# Designing a minibinder for a DUF6922 domain

A lysine ends the chain of the target, a DUF6922 domain-containing protein from Candidatus Nomurabacteria. It sits at the edge of a largely nonpolar, helical site, which a 66-residue minibinder is designed to cover.

Target sequence: MNINKNIPFSIKRLFWDVNKEKLNTNLHKKNIIERILNYGVLADWKWLSSVYNKKEILETINSKDKFNRKNIRQGASHLASILFK

Starting binder: NNYDYDFSGLTKDEARIKFKKILDKLGLKLSDDDISPIIDYFISDDISDAELNENFKQFLDILLSQ

Structure prediction before any mutation:
């Protein structure tokens, strides 16, 4: 994974707080995974799995920020851990 | 095959049984410990029947695409 992939409009709408035209699937991997798992519908999760492998998704699910907080909602994190293990 | 994705009106126990039958028919293996949280995530008082059924369909589609 080294080149930006096209991001569907349904996914771009989840990024209301940023310049959507600058989103890059390689550079913004963590933010894209977190946003889709937190706010996307399962069709968005299908797109996510076509772009990132299970290891990349699981690493993001298990990561914590510098304040030892998870950035993904618990229910979504649990479901995604089952789905992508 | 045309799988029955209609989970509307089911209790969590009925949904678990139906979901397990679908998984078995599709050759997908999830433990009972994994199935219960899936049911808990999708069965809630706050979603429409159409949204409920779409969620189960999309979850299965992702599993099958792996």
């Amino acid at each position: 994974m080294n080149i930006n992939k096209n991001i569907p409009f349904s996914i771009k709408r989840l990024f209301w707080d940023v310049n959507k035209e600058k989103l890059n699937t390689n550079l913004h991997k963590k933010n894209i995974i977190e946003r889709i798992l937190n706010y996307g519908v399962l069709a968005d999760w299908k797109w996510l799995s076509s772009v990132y492998n299970k290891k990349e998704i699981l690493e993001t699910i298990n990561s914590k920020d510098k304040f030892n907080r998870k950035n993904i909602r618990q229910g979504a994190s649990h479901l995604a851990s089952i789905l992508f293990k | 095959n045309n799988y029955d994705y209609d989970f509307s009106g089911l209790t969590k126990d009925e949904a678990r049984i139906k979901f397990k039958k679908i998984l078995d028919k599709l050759g997908l293996k999830l433990s009972d410990d994994d199935i219960s949280p899936i049911i808990d995530y999708f069965i809630s008082d706050d979603i429409s029947d159409a949204e409920l059924n779409e969620n189960f369909k999309q979850f299965l589609d992702i599993l099958l695409s792996q």

All structures here are computed, and each outcome reflects a predicted interface, with nothing measured. Every variant is made from, and compared with, the best design so far, called the parent sequence. Swaps always refer to binder residues.

## Helix 2 and the target's last residues

What do D34I and Y41S do together? They give a large predicted loss. In the parent sequence, the binder's D34 rests against the target's I82 and forms a salt bridge with the terminal K85, while Y41 covers the target's G75, A76 and L79. The variant has no reliable pose, and either the missing charge or the missing ring could be responsible.

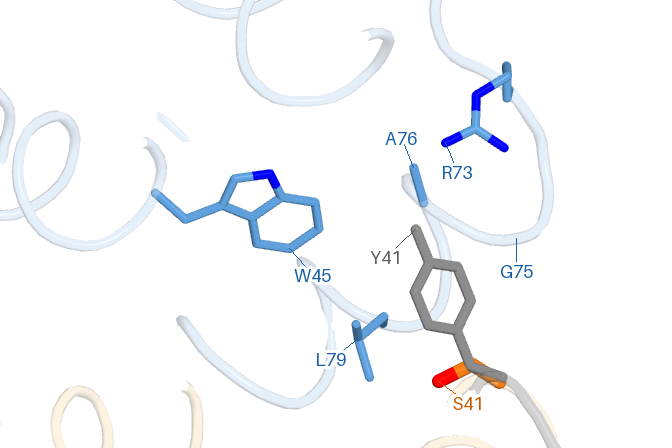
Y41S, overlaid on the parent pose, with the old side chain gray, the new one orange and target residues including G75, A76 and L79 blue. In every panel, a dashed line is a polar contact in that particular model; the discussion ignores those that don't recur across predictions.

How does D34T fare alongside L30I? The variant ranks far worse. The binder's loop residue L30 only grazes the target's I82, and threonine at 34 has no charge to offer K85. That seems the likelier problem, but no dependable complex emerges to check it.

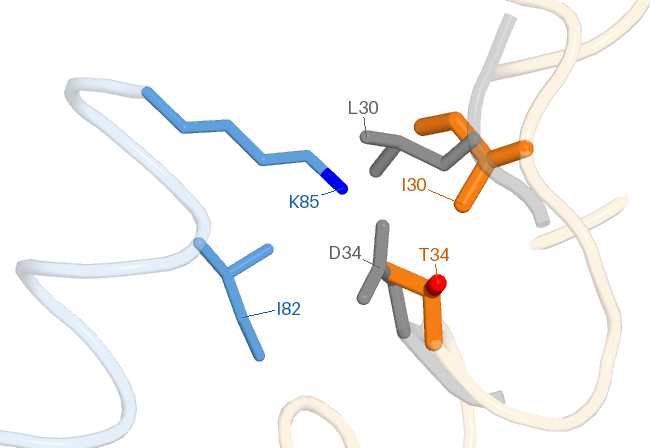
D34T and L30I, overlaid on the parent pose, near target I82 and K85.

## Around the target's L42 and L83

What about F42L with I62N? This pair is predicted to weaken binding sharply. The binder's F42 lies against the target's L42 and L79, and I62 in helix 3 meets the target's W45, K46 and L83. A smaller side chain and a polar one probably cover this greasy surface poorly, and the variant's placement is uncertain.

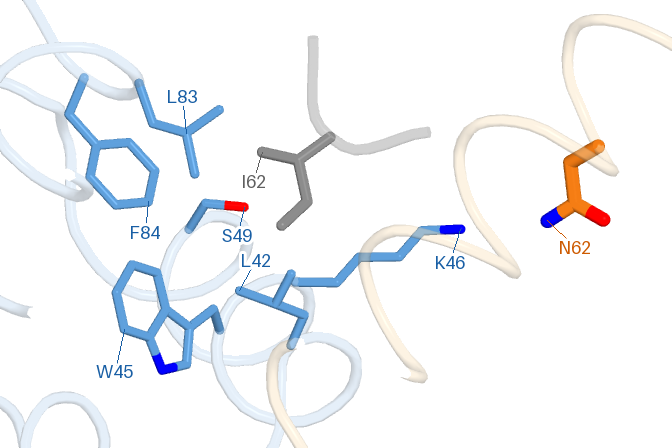
I62N, overlaid on the parent pose, near target W45, K46 and L83.

And if F42L comes with Q66H? The predicted loss is again large, with no trustworthy pose. The binder's final residue, Q66, hydrogen-bonds to the target's K54 and the backbone of L83, and histidine may not reproduce that geometry. Suspicion also falls on the recurring F42L, although it is never tested alone.

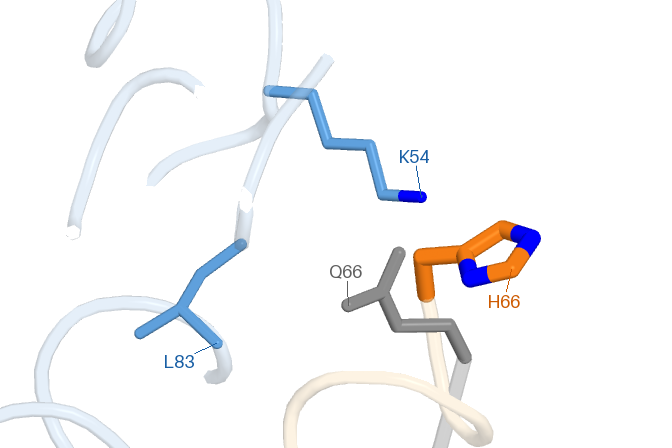
Q66H beside target K54 and L83.

How does helix 3 take N55P and Q58L? The variant ranks far lower and finds no convincing pose. The binder's N55 brushes the target's L42, while Q58 sits against L42 and A43. Proline lacks the backbone NH that a helix uses for hydrogen bonding, so N55P may distort this stretch.

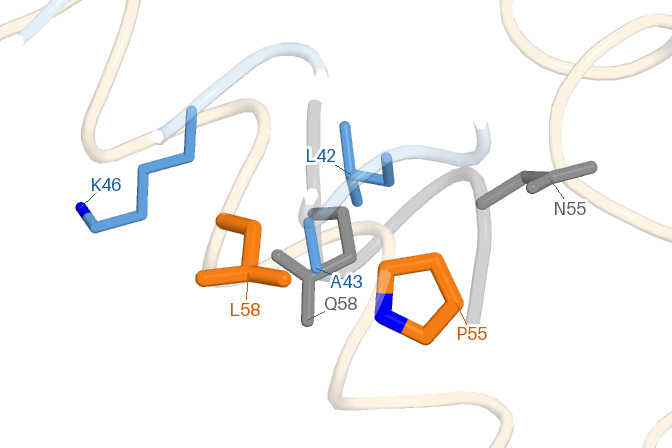
Q58L and N55P near target L42, A43 and K46.

## Along helix 2 and across to position 58

What happens with D34Y and Y41Q? They are predicted to be very harmful. The binder gives up both the acid facing the target's K85 and the ring over G75, A76 and L79. With no credible pose, the cost cannot be divided between them.

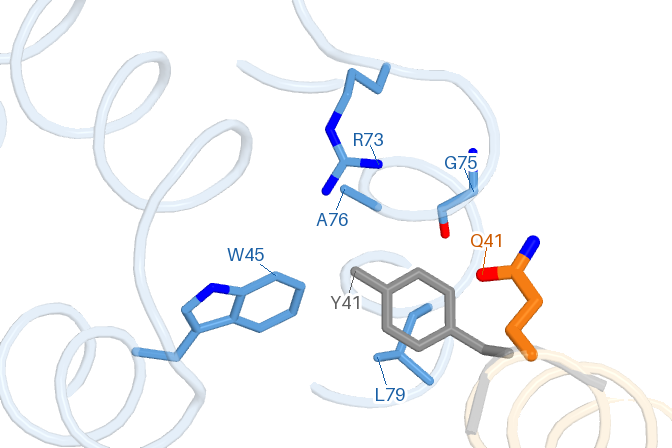
Y41Q, overlaid on the parent pose, near target G75, A76 and L79.

What comes of D34E with P37I? The variant ranks better and becomes the parent sequence. E34 keeps the salt bridge to the target's K85 and the packing on I82. I37 also meets I82 but gives up the proline's contact with H78. Since no contact is added here, the benefit may come from glutamate's longer reach or a more regular helix without proline.

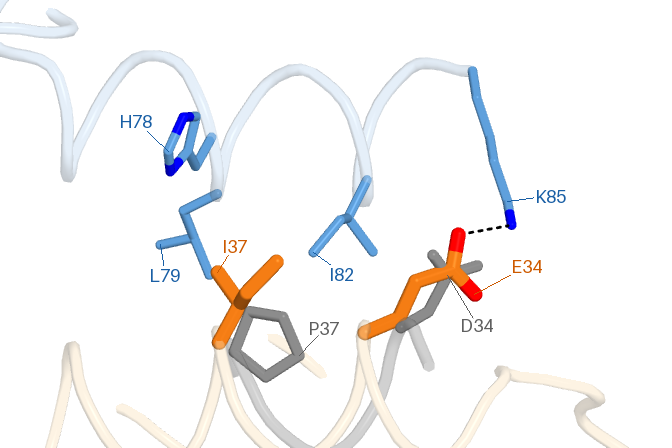
D34E and P37I beside target H78, I82 and K85.

How do I38T and Q58L perform? They bring a predicted gain, and both are carried forward. T38 stays against the target's L79 but leaves I82. Q58 by now touches only the target's L42, whereas leucine reaches A43 too, a plausible fit for that nonpolar patch. Leucine is evidently acceptable here, which points to N55P as the trouble in the earlier pairing.

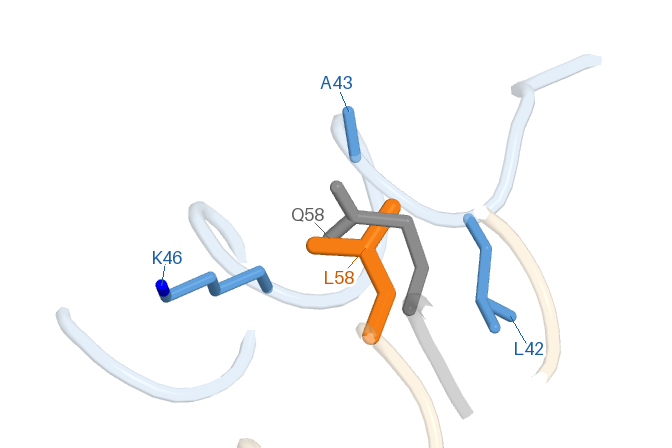
Q58L beside target L42, A43 and K46.

What follows from Y41L and L58F? The variant ranks far worse and docks differently. In the parent sequence, Y41 packs against the target's G75 and L79 and hydrogen-bonds to R73. Its replacement lands on the target's V41 and W45, with a backbone hydrogen bond to L42, while F58 leaves L42 and A43 and merely skims L83. The original residues may help set the binder's orientation.

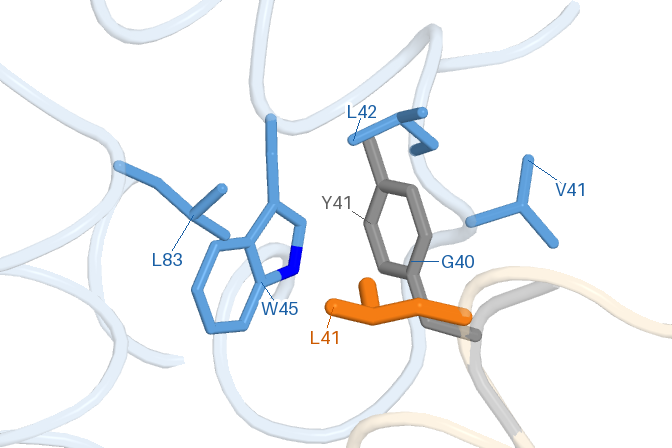
Y41L near target V41, L42 and W45, with the old binder overlaid on the new pose.

## The face of helix 3

What is the effect of I62S with L63F? It is a large predicted loss, with no settled pose. The binder's I62 now spans the target's W45, K46, L83 and F84, a space serine is probably too small and polar to fill. Phenylalanine could also crowd the target's L83, where the binder's L63 rests.

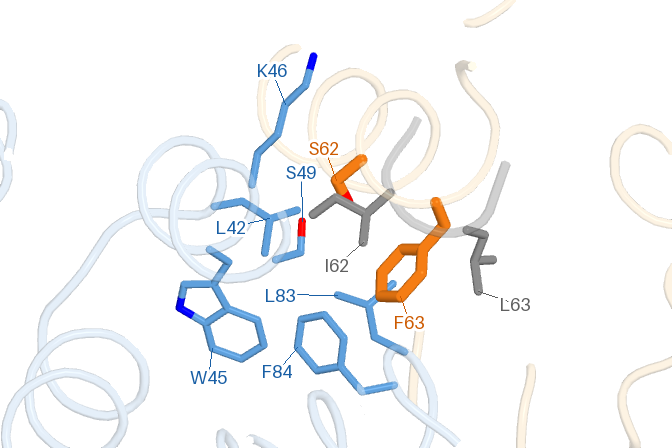
I62S and L63F, overlaid on the parent pose, near target W45, L83 and F84.

Where do F59L and L63A leave the design? It ranks lower. F59 lies on the target's L79 and L83, but leucine meets L42 instead, and A63 loses steady contact altogether. The binder's L30 also leaves the target's I82. New packing by the binder's T38, F42 and L58 apparently cannot make up for the smaller side chains.

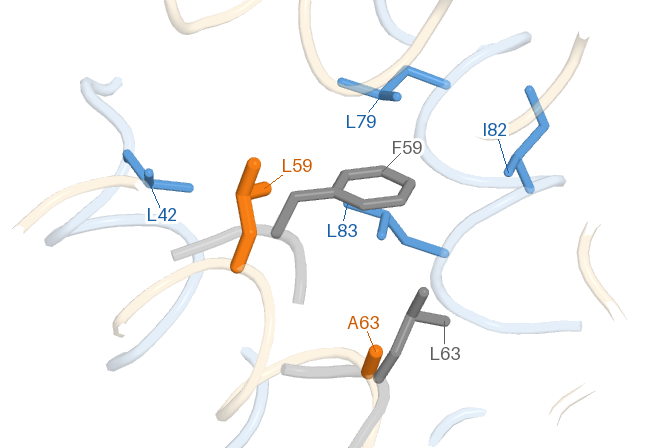
F59L and L63A near target L42, L79 and L83.

What about L58M with F59E? This is predicted to weaken binding greatly. M58 keeps leucine's contacts, while E59 loses the target's L79 and brings a charge against L42 and L83, the likelier cost. The binder's D61 gains a salt bridge to the target's K46, but Y41 loses its bond to R73 and Q66 its bond to the L83 backbone.

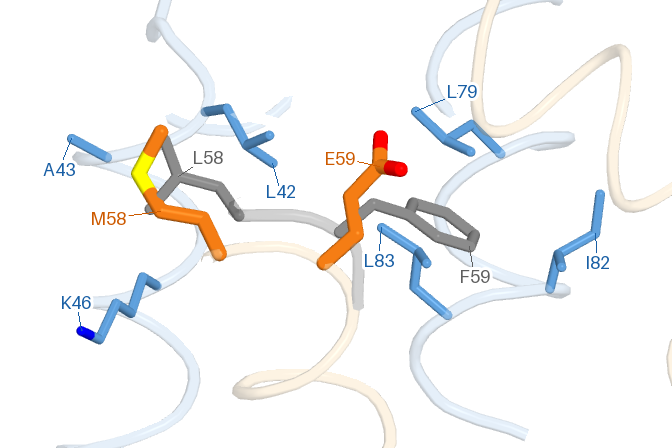
F59E and L58M near target L42, L79 and L83.

## The centre of the interface and its surroundings

How much do K25L and E54L matter? They are predicted to be harmless, and the parent sequence stays. Neither binder position, in helix 1 or helix 3, touches the target consistently before or after. The bridge from the binder's D61 to the target's K46 appears again without evident benefit.

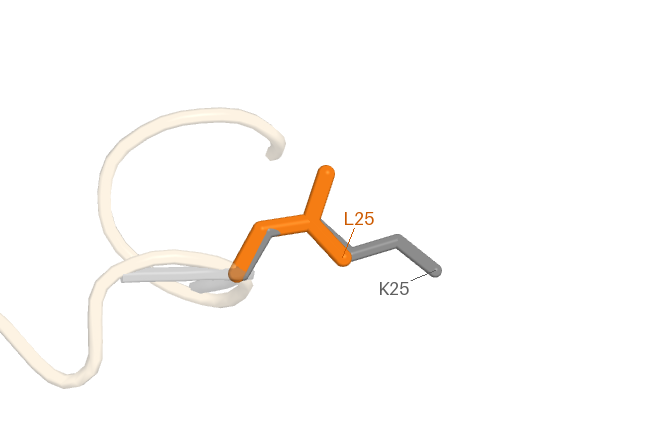
K25L, with no target residue close enough to draw.

How does F42V combine with I62Y? The variant ranks far lower and cannot be placed reliably. Valine probably falls short of the target's L42 and L79, while tyrosine may be too bulky for the spot beside W45, L83 and F84.

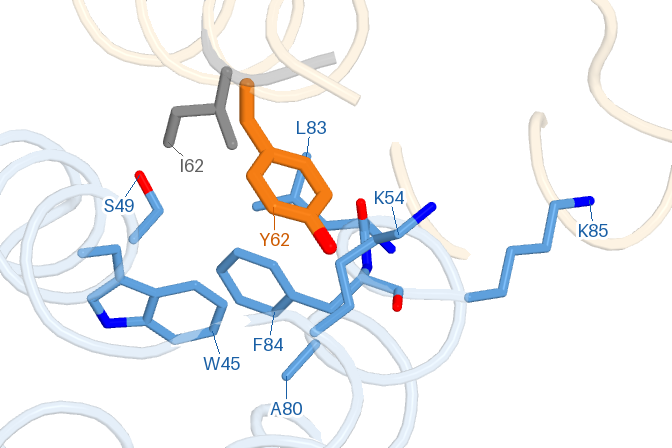
I62Y, overlaid on the parent pose, near target W45, L83 and F84.

What do E34Q and F59V bring? A large predicted loss. Q34 still packs against the target's I82 but makes no salt bridge with K85, and V59 keeps L83 but loses L79. The binder's F42 also leaves L79, and its K57 comes near the like-charged K46 of the target. Lost charge pairing and thinner packing may both contribute.

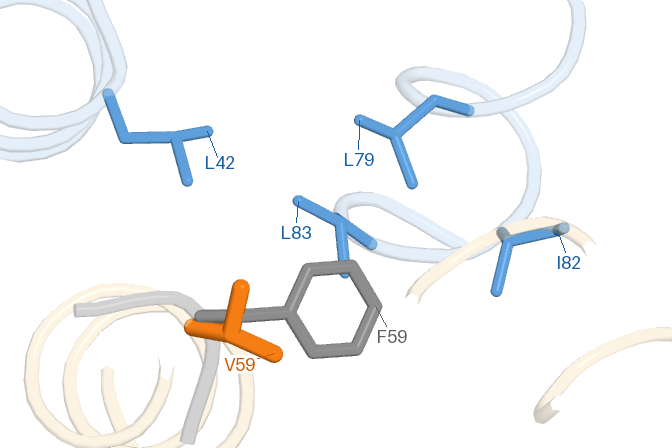
F59V near target L79 and L83.

What happens with I39V and L63K? They are predicted to strengthen binding, and the variant becomes the parent sequence. Position 39 in helix 2 has no steady contact either way. K63 still packs on the target's L83 and adds hydrogen bonds to the backbone of I82 and L83. Lysine's amine suits the exposed carbonyls at a helix end, making it the likelier source of the gain. The variant improves even though Y41 loses its bond to the target's R73 and Q66 its packing on K54.

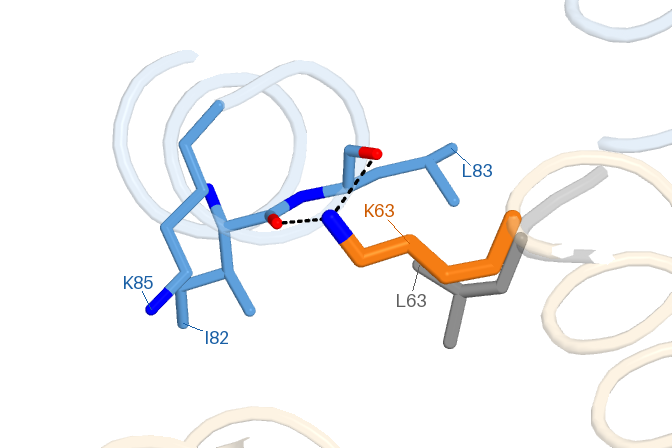
L63K beside target I82, L83 and K85.

What about K25L with D46G? The ranking is essentially unchanged, so neither is kept. The binder's position 25 and loop position 46 make no lasting target contact with either set of residues.

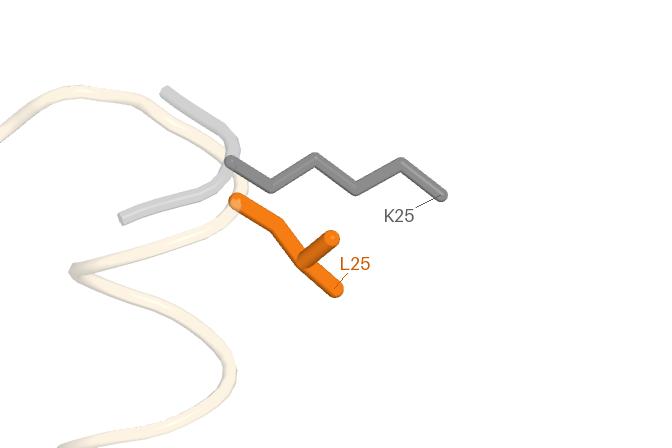
K25L, with no target residue within drawing range.

And N53S with L60I in helix 3? They are predicted to be neutral and are not carried forward. Neither position steadily meets the target. The binder's Y41 regains its bond to the target's R73 and N55 packs on L42, with no apparent payoff.

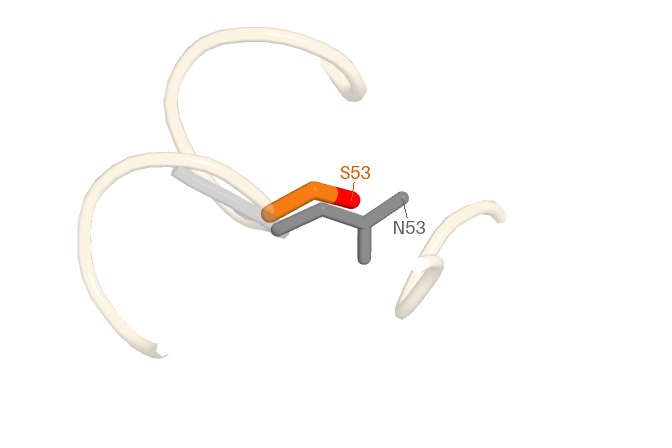
N53S, with no target residue near enough to show.

## What the target wants

The best design carries D34E, P37I, I38T, I39V, Q58L and L63K. It ranks far higher than the start and has a confidently predicted interface.

Final binder: NNYDYDFSGLTKDEARIKFKKILDKLGLKLSDDEISITVDYFISDDISDAELNENFKLFLDIKLSQ

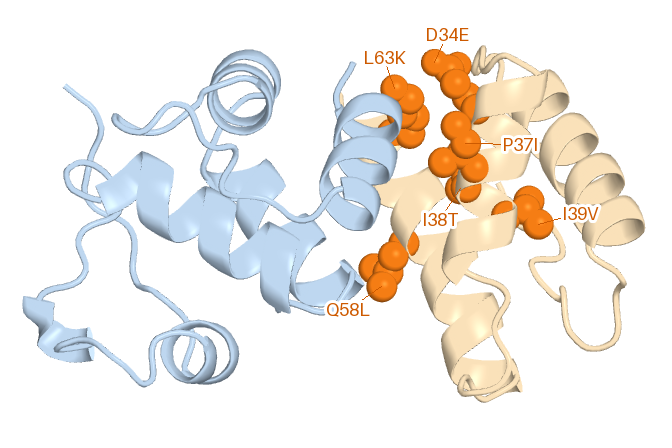
The final complex, with the target pale blue, the binder pale orange and side chains that differ from the start as orange spheres.

Because swaps come in pairs, each position's role is inferred. The predictions favor a nonpolar centre: aromatic rings at binder positions 41, 42 and 59 around the target's L79, leucine at 58 against L42 and A43, and isoleucine at 62 among W45, K46, L83 and F84. Beside these, I37 meets the target's I82 and the smaller T38 meets L79. At the rim, the predictions favor an acid at 34 for the target's K85, and a lysine at 63 that both packs on L83 and bonds to the target's backbone.

They argue against removing the charge at 34, giving up the central rings, putting an acid at 59, making 62 polar or bulky, and placing proline at 55. Swaps confined to positions away from the target make little predicted difference.